User: The target is a heme-degrading domain-containing protein from the Rhizobium/Agrobacterium group: MSDLKTVLEQERRLVLPKFDEDIAFELGTIGWRIATERQLPIAIDIRTFDRQIVYLSRPGASSNNSEWVRRKANTVRRFLKSTYRIVLEQGREGEFSPKTGADIADYVMAGGGFPIVVQNAGIIGSLTISGLTGEEDHALAAQILMEHLKIDPA

The starting design is a 64-residue minibinder: GKRLKQFQPEVDTEEEVEAQLAKIRAFVKEQAKPGSKVKFEVAVVPGDKPGTYEVLARIIIDDD

The predicted pose of the binder on its target:
């Protein structure tokens, strides 16, 4: 069970020393292995804010998952936070208040989008999971980064 | 200049998907020499036949 304190700690700790296409590929492979072993009907997306590098769709994942991935990734790009952090901060899921100007067509408050943070470079992209609950999608995104970094779960 | 390489195998099993991803990764690493910049995009989606997978890769190699 992740609360806001835990999610903030994940964002602080899950920092990559570097990021390139090979690292994106490795993150995708870790996610594919976990999802295959657990037979999870998910999509995995890894991108810089300019381009999608890896998109892996497991059996049972719907075409809607590519839209959810896009909205979650857009939300990370705009707000520079994991999408589950936003859910916890706002106390609800779904669409943003109209005052934010973040239309549900392109943005969403739903867990599973996680910022890719590079040491000495900041947030440069996102790792996004779609297909489970928002909390479960978030947990898997964090797990992938933890396995890559060889960090024990908090 | 820039070169584009594309791969689009359709495979029947998860093990074959993993093998194709490994081949793509090896190719990208081979191309990522000093003086070359490599960008790639890879996707795995359901194939045209039920129960199959399509593995898609687009690789752009800039040999300056």
């Amino acid at each position: 069970m992740s609360d806001l304190k835990t999610v903030l700690e994940q964002e602080r700790r899950l920092v990559l020393p570097k990021f390139d296409e090979d690292i994106a590929f490795e993150l995708g492979t870790i996610g594919w292995r976990i999802a295959t072993e657990r037979q999870l009907p998910i999509a995995i997306d890894i991108r810089t804010f300019d381009r999608q590098i890896v998109y892996l769709s497991r059996p049972g994942a719907s075409s809607n998952n590519s839209e959810w991935v896009r909205r979650k990734a857009n939300t990370v790009r705009r707000f520079l936070k994991s999408t589950y952090r936003i859910v916890l901060e706002q106390g609800r899921e779904g669409e943003f208040s109209p005052k934010t100007g973040a239309d549900i067509a392109d943005y969403v408050m739903a867990g599973g989008g996680f910022p890719i943070v590079v040491q000495n470079a900041g947030i440069i992209g996102s790792l996004t999971i779609s297909g489970l609950t928002g909390e479960e999608d978030h947990a898997l995104a964090a797990q992938i980064l933890m396995e890559h970094l060889k960090i024990d779960p908090a | 200049g820039k070169r584009l390489k594309q791969f689009q195998p359709e495979v029947d099993t998860e093990e074959e998907v993993e093998a194709q991803l490994a081949k793509i990764r090896a190719f990208v690493k081979e191309q990522a020499k000093p003086g070359s910049k490599v960008k790639f995009e890879v996707a795995v989606v359901p194939g045209d036949k039920p129960g199959t997978y399509e593995v898609l890769a687009r690789i752009i190699i800039d040999d300056d």

Where do they meet?

Model: The binder's first helix covers the target's helical Phe25 and Trp32, with salt bridges to Asp22, Glu26 and Arg58. Its second strand pairs with the target's strand running from Arg51 to Ser57. All structures here are computed, and every binding outcome is judged from them rather than measured.

User: True or false: Phe40Met, in the binder's second strand, strengthens binding.

Model: False; predicted binding is essentially unchanged. Methionine keeps phenylalanine's contacts with the target's Glu21, Phe25 and Arg51, adding a backbone hydrogen bond to Glu21 but losing Ile53. The starting design stays.

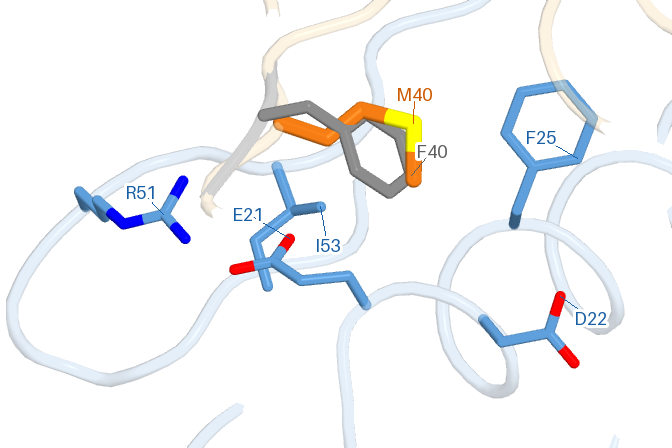
Phe40Met near the target's Glu21, Phe25 and Ile53, with the old side chain gray, the new one orange and target residues blue. Only one of the repeated predictions is pictured each time, with dashes for its possible hydrogen bonds; a bond that most other predictions lack is treated as absent in the text.

User: Where does Leu21His, in the binder's helix, land relative to the starting design?

Model: Far below it in the predictions. Leucine rests against the target's Phe25, and with histidine no reliable complex emerges. A polar ring probably suits this greasy spot poorly.

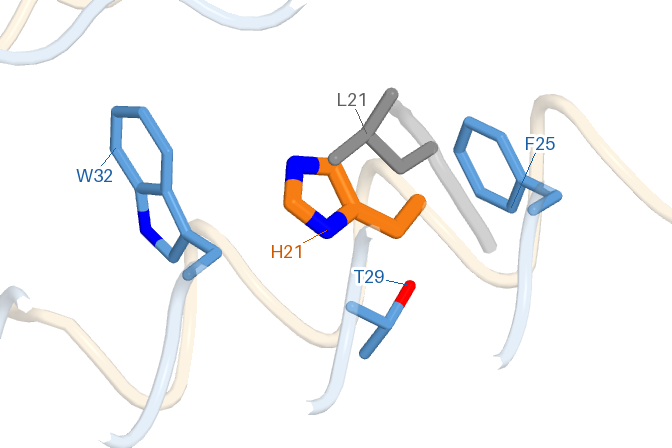
Leu21His with the target's Phe25, Thr29 and Trp32.

User: How would binding shift with Lys39Arg, in the second strand?

Model: It is predicted not to shift. Lysine lies against the target's Arg51. Arginine gains a salt bridge to the target's Glu21 but brings its positive charge near Arg51, so the effects may cancel.

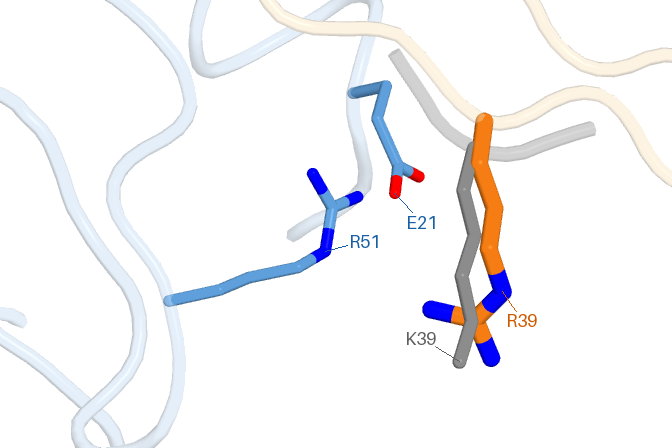
Lys39Arg with the target's Glu21 and Arg51.

User: True or false: Glu14Val, in the helix, strengthens binding.

Model: False; modelled binding is about the same. Valine gives up contact with the target's Thr36 and the salt bridge to Arg58, touching Trp32 instead. That bridge seems dispensable.

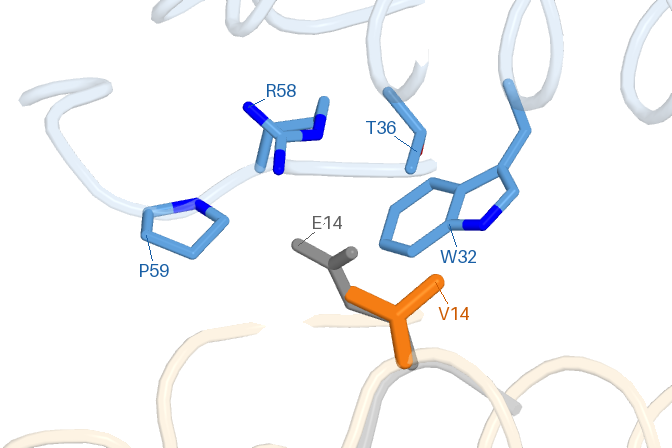
Glu14Val with the target's Trp32, Thr36 and Arg58.

User: Where does a candidate combining Lys29Arg in the helix, Phe40Met and Tyr53Leu in the third strand land?

Model: Far above the starting design in the predictions, becoming the best design so far. Arg29 keeps the salt bridge to the target's Asp22, and Met40 behaves as before. Leu53 retains the target's Pro59 but leaves Trp32, which the binder's Glu14 now touches. Phe40Met alone is neutral, suggesting the other mutations or the combination matter, but none can be singled out.

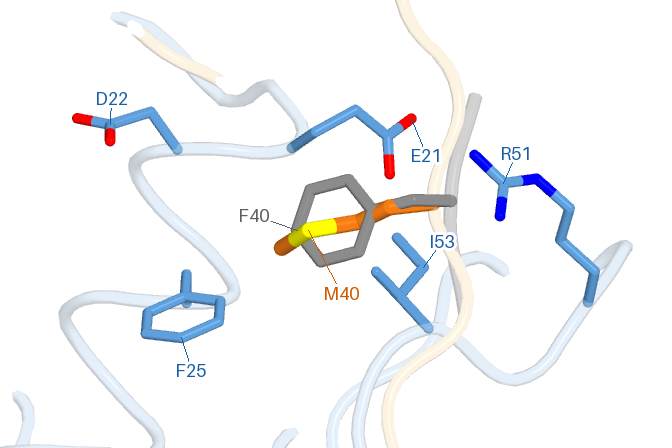
Phe40Met in this candidate, with the target's Glu21, Phe25 and Ile53.

User: How would binding shift if that design took on Leu21Val, Met40Phe and, in the second strand, Ala43Val?

Model: It is predicted to weaken sharply, with no dependable placement of the binder. Shortening Leu21 may remove support from the target's Phe25, while Ala43 only grazes the target's Tyr55 and Leu56 beforehand. The mutations' effects cannot be separated.

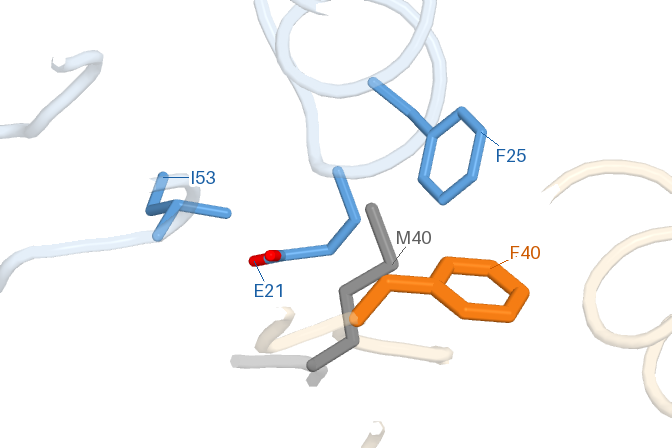
Met40Phe laid onto the earlier pose, with the target's Glu21, Phe25 and Ile53.

User: True or false: Ile24Leu, in the helix, strengthens binding.

Model: False; predicted binding barely changes, and the mutation is not kept. Leucine loses isoleucine's contact with the target's Phe25. The binder shifts, bringing its Val28 onto Phe25 and its Leu21 onto the target's Trp32 in place of Glu14 and Glu18, which may compensate.

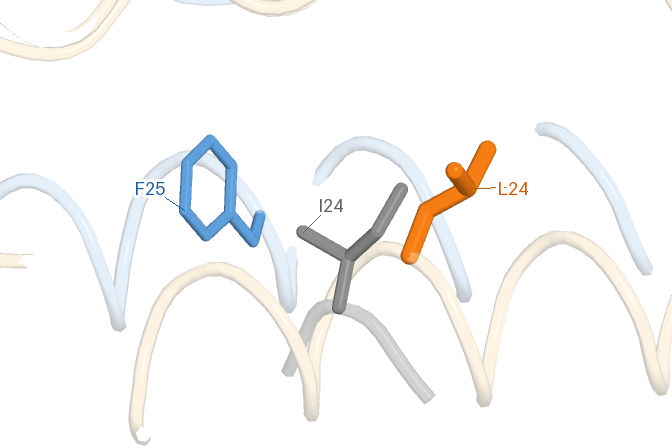
Ile24Leu with the target's Phe25.

User: Where do Leu21Lys, Arg29Lys and Met40Leu together land relative to the best design so far?

Model: Far below it, with no trustworthy complex predicted. A charge replacing leucine against the target's Phe25 is a plausible cause, though this candidate does not isolate it.

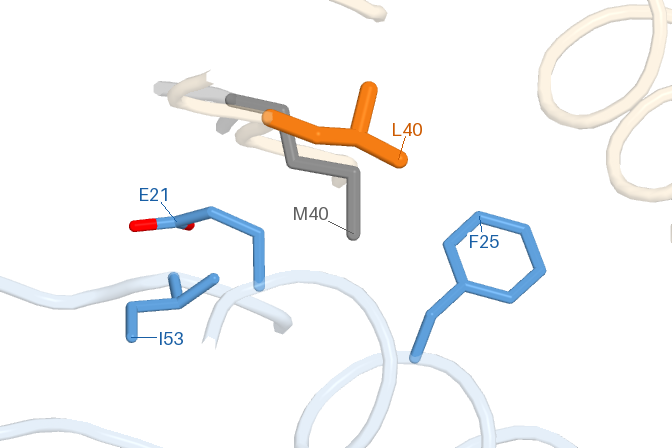
Met40Leu laid onto the earlier pose, with the target's Glu21, Phe25 and Ile53.

User: How would binding shift with Lys39His?

Model: It would likely weaken, according to the prediction. Lysine only brushes the target's Glu21 and Arg51 here, whereas histidine leans on Arg51. Elsewhere, the binder's Glu18 loses its hydrogen bond to the target's Trp32, which may contribute.

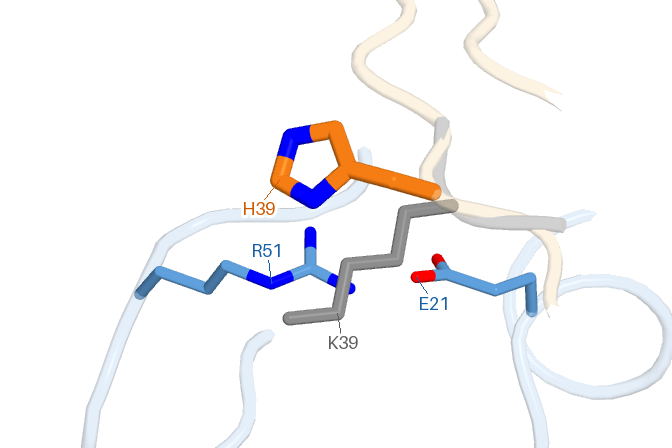
Lys39His with the target's Glu21 and Arg51.

User: True or false: Ala43Phe strengthens binding.

Model: False; computed binding gets weaker. The ring reaches the target's Gln52 and Tyr55, far more than alanine manages, but the binder's Glu18 again loses its hydrogen bond to the target's Trp32. The bulk may disturb the overall fit.

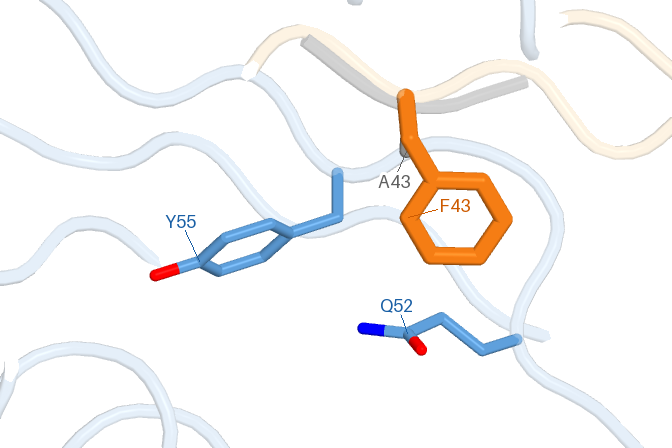
Ala43Phe with the target's Gln52 and Tyr55.

User: Where does Val45Phe, also in the second strand, land?

Model: Far below the best design so far, as modelled. Valine sits against the target's Tyr55, while phenylalanine finds no lasting contact, and the Glu18 hydrogen bond goes too. A compact, strand-favoring side chain seems to fit better.

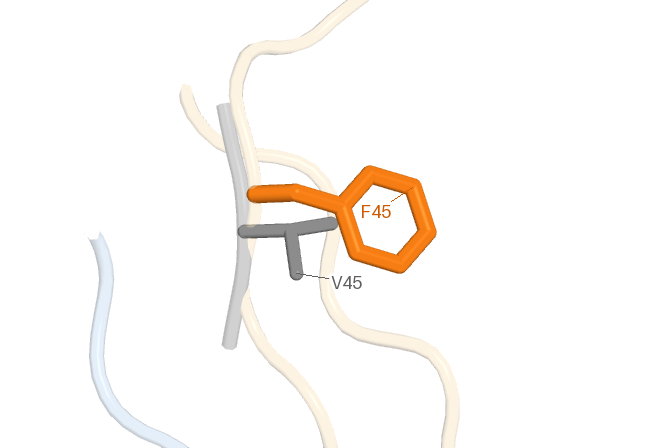
Val45Phe, with the old binder laid onto the new pose and no target residue close enough to draw.

User: How would binding shift with Leu21Trp?

Model: It is expected to weaken greatly. Tryptophan trades the target's Phe25 for Gly28, Thr29 and Leu56, hydrogen bonding to Thr29. The binder moves, and its Glu14 and Glu18 leave the target's Trp32. The ring is probably too large for the original arrangement.

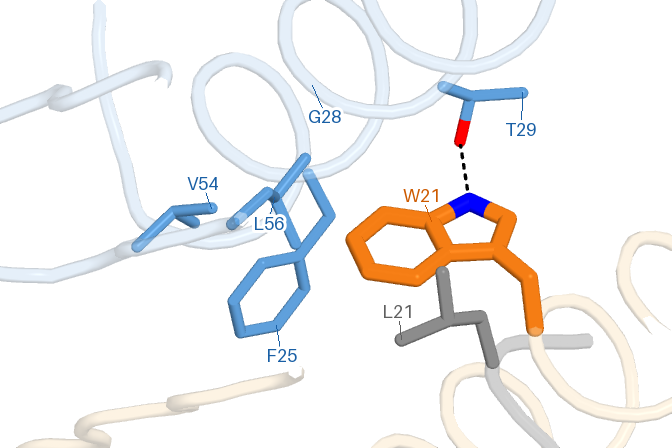
Leu21Trp with the target's Phe25, Gly28, Thr29 and Leu56.

User: True or false: Val44Thr, in the second strand, strengthens binding.

Model: False; predicted binding gets much weaker. Valine nestles against the target's Trp32 and Leu56, its backbone pairing with Tyr55 and Ser57. Threonine touches Trp32 and Pro59, but the pose shifts, and Leu56 and that pairing are lost. The shapes are similar, so the hydroxyl is probably unwelcome in this hydrophobic patch.

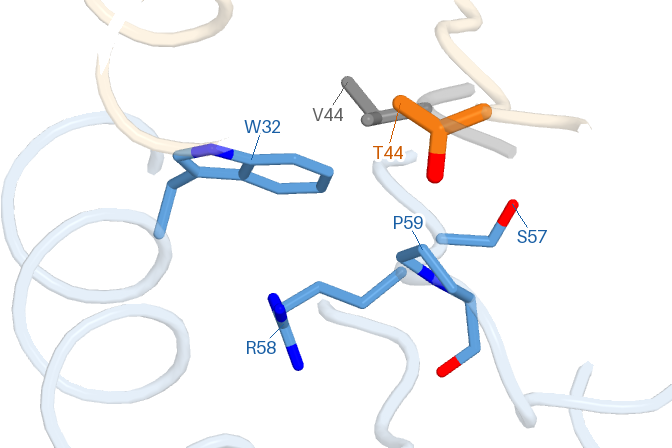
Val44Thr, with the old binder laid onto the new pose, near the target's Trp32, Ser57 and Pro59.

User: Where does Met40Leu alone land?

Model: Above the best design so far in the predictions, so it is carried forward. Leucine keeps methionine's backbone hydrogen bonds to the target's Glu21 and Arg51 and its packing against Glu21 and Phe25. It also reaches the target's Ile53, while the binder's Val42 regains the target's Val54. Its branched shape seems to fill the space better.

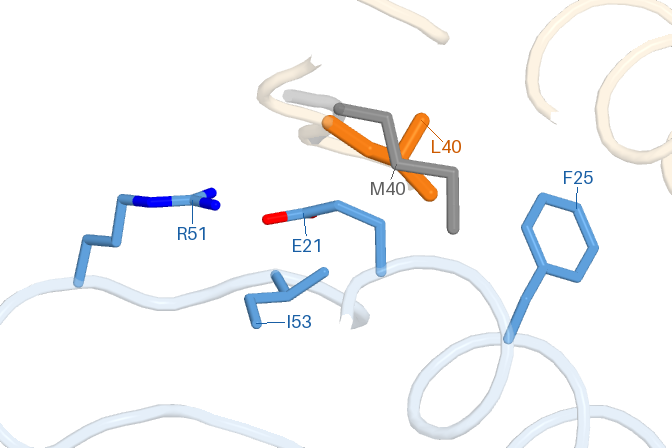
Met40Leu with the target's Glu21, Phe25, Arg51 and Ile53.

User: How would binding shift with Arg25His, in the helix?

Model: It is predicted to weaken. Arginine forms salt bridges with the target's Asp22 and Glu26. Histidine still lies against Phe25 and Glu26, but its only polar link is a hydrogen bond to Asp22. This acidic patch apparently prefers a long, positively charged partner.

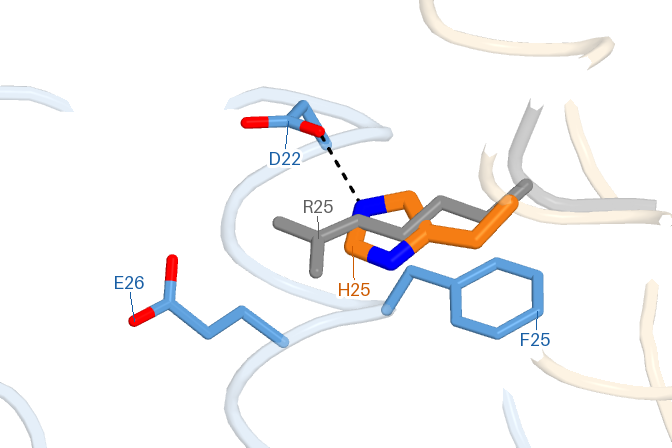
Arg25His with the target's Asp22, Phe25 and Glu26.

User: True or false: Leu40His strengthens binding.

Model: False; modelled binding is far weaker, with no credible pose. Phenylalanine, methionine and leucine all fit beside the target's Phe25, so polarity is the likely problem.

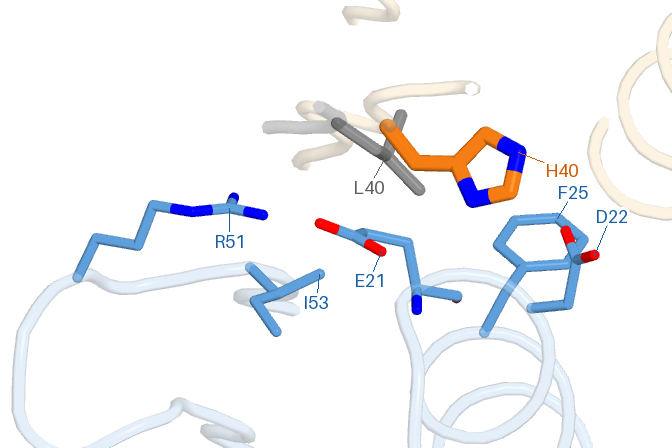
Leu40His with the target's Glu21, Phe25 and Ile53.

User: Where does Pro9Lys, in the binder's first strand, land?

Model: Above the best design so far in the predictions, and it is kept. Neither residue touches the target consistently, and the binder's Ala43 loses contact with the target's Tyr55, so the contacts don't explain the gain. Removing proline might help the strand form.

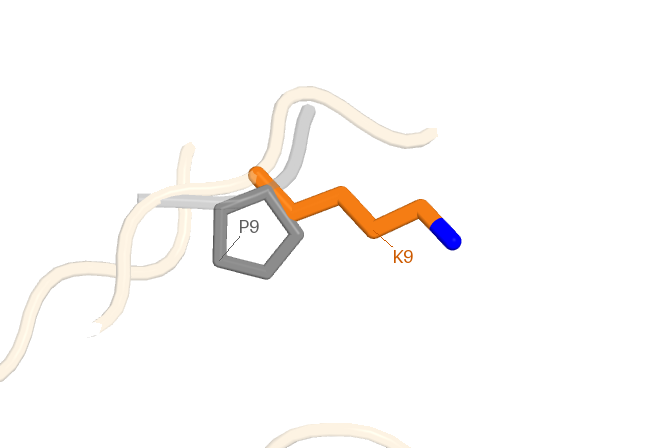
Pro9Lys, with no target residue close enough to draw.

User: Which design is best overall?

Model: The one carrying Pro9Lys, Lys29Arg, Phe40Leu and Tyr53Leu, with a confidently modelled interface and predicted binding far better than the start: GKRLKQFQKEVDTEEEVEAQLAKIRAFVREQAKPGSKVKLEVAVVPGDKPGTLEVLARIIIDDD

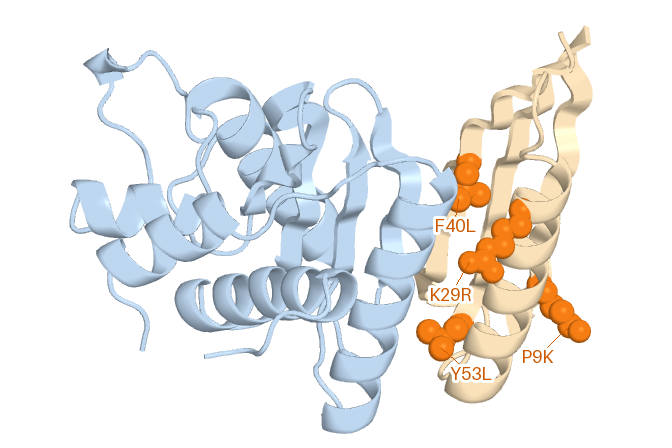
The final complex, with the target pale blue, the binder pale orange and side chains that differ from the start as orange spheres.

User: What does this target want from a binder?

Model: The predictions favor a paired strand beside a helix, with medium-sized hydrophobic side chains between them. The binder's Val42 and Val44 pair with the target's backbone from Ile53 to Ser57. Its Leu21, Leu40 and Val42 surround the target's Phe25, Val17 and Val44 meet Trp32, and Val45 rests on Tyr55.

Around that core, they favor arginine at binder position 25, facing the target's Asp22 and Glu26. The best design also bridges to Asp22 through Arg29 and hydrogen bonds to Trp32 through Glu18, a bond that several weaker candidates lose. Binder positions 14 and 24 tolerate the changes tried, and position 9 does better with lysine than proline.

They disfavor polar side chains at binder positions 21, 40 and 44, histidine at 25 or 39, and bulky aromatics at 21, 43 and 45, even where those rings add contacts.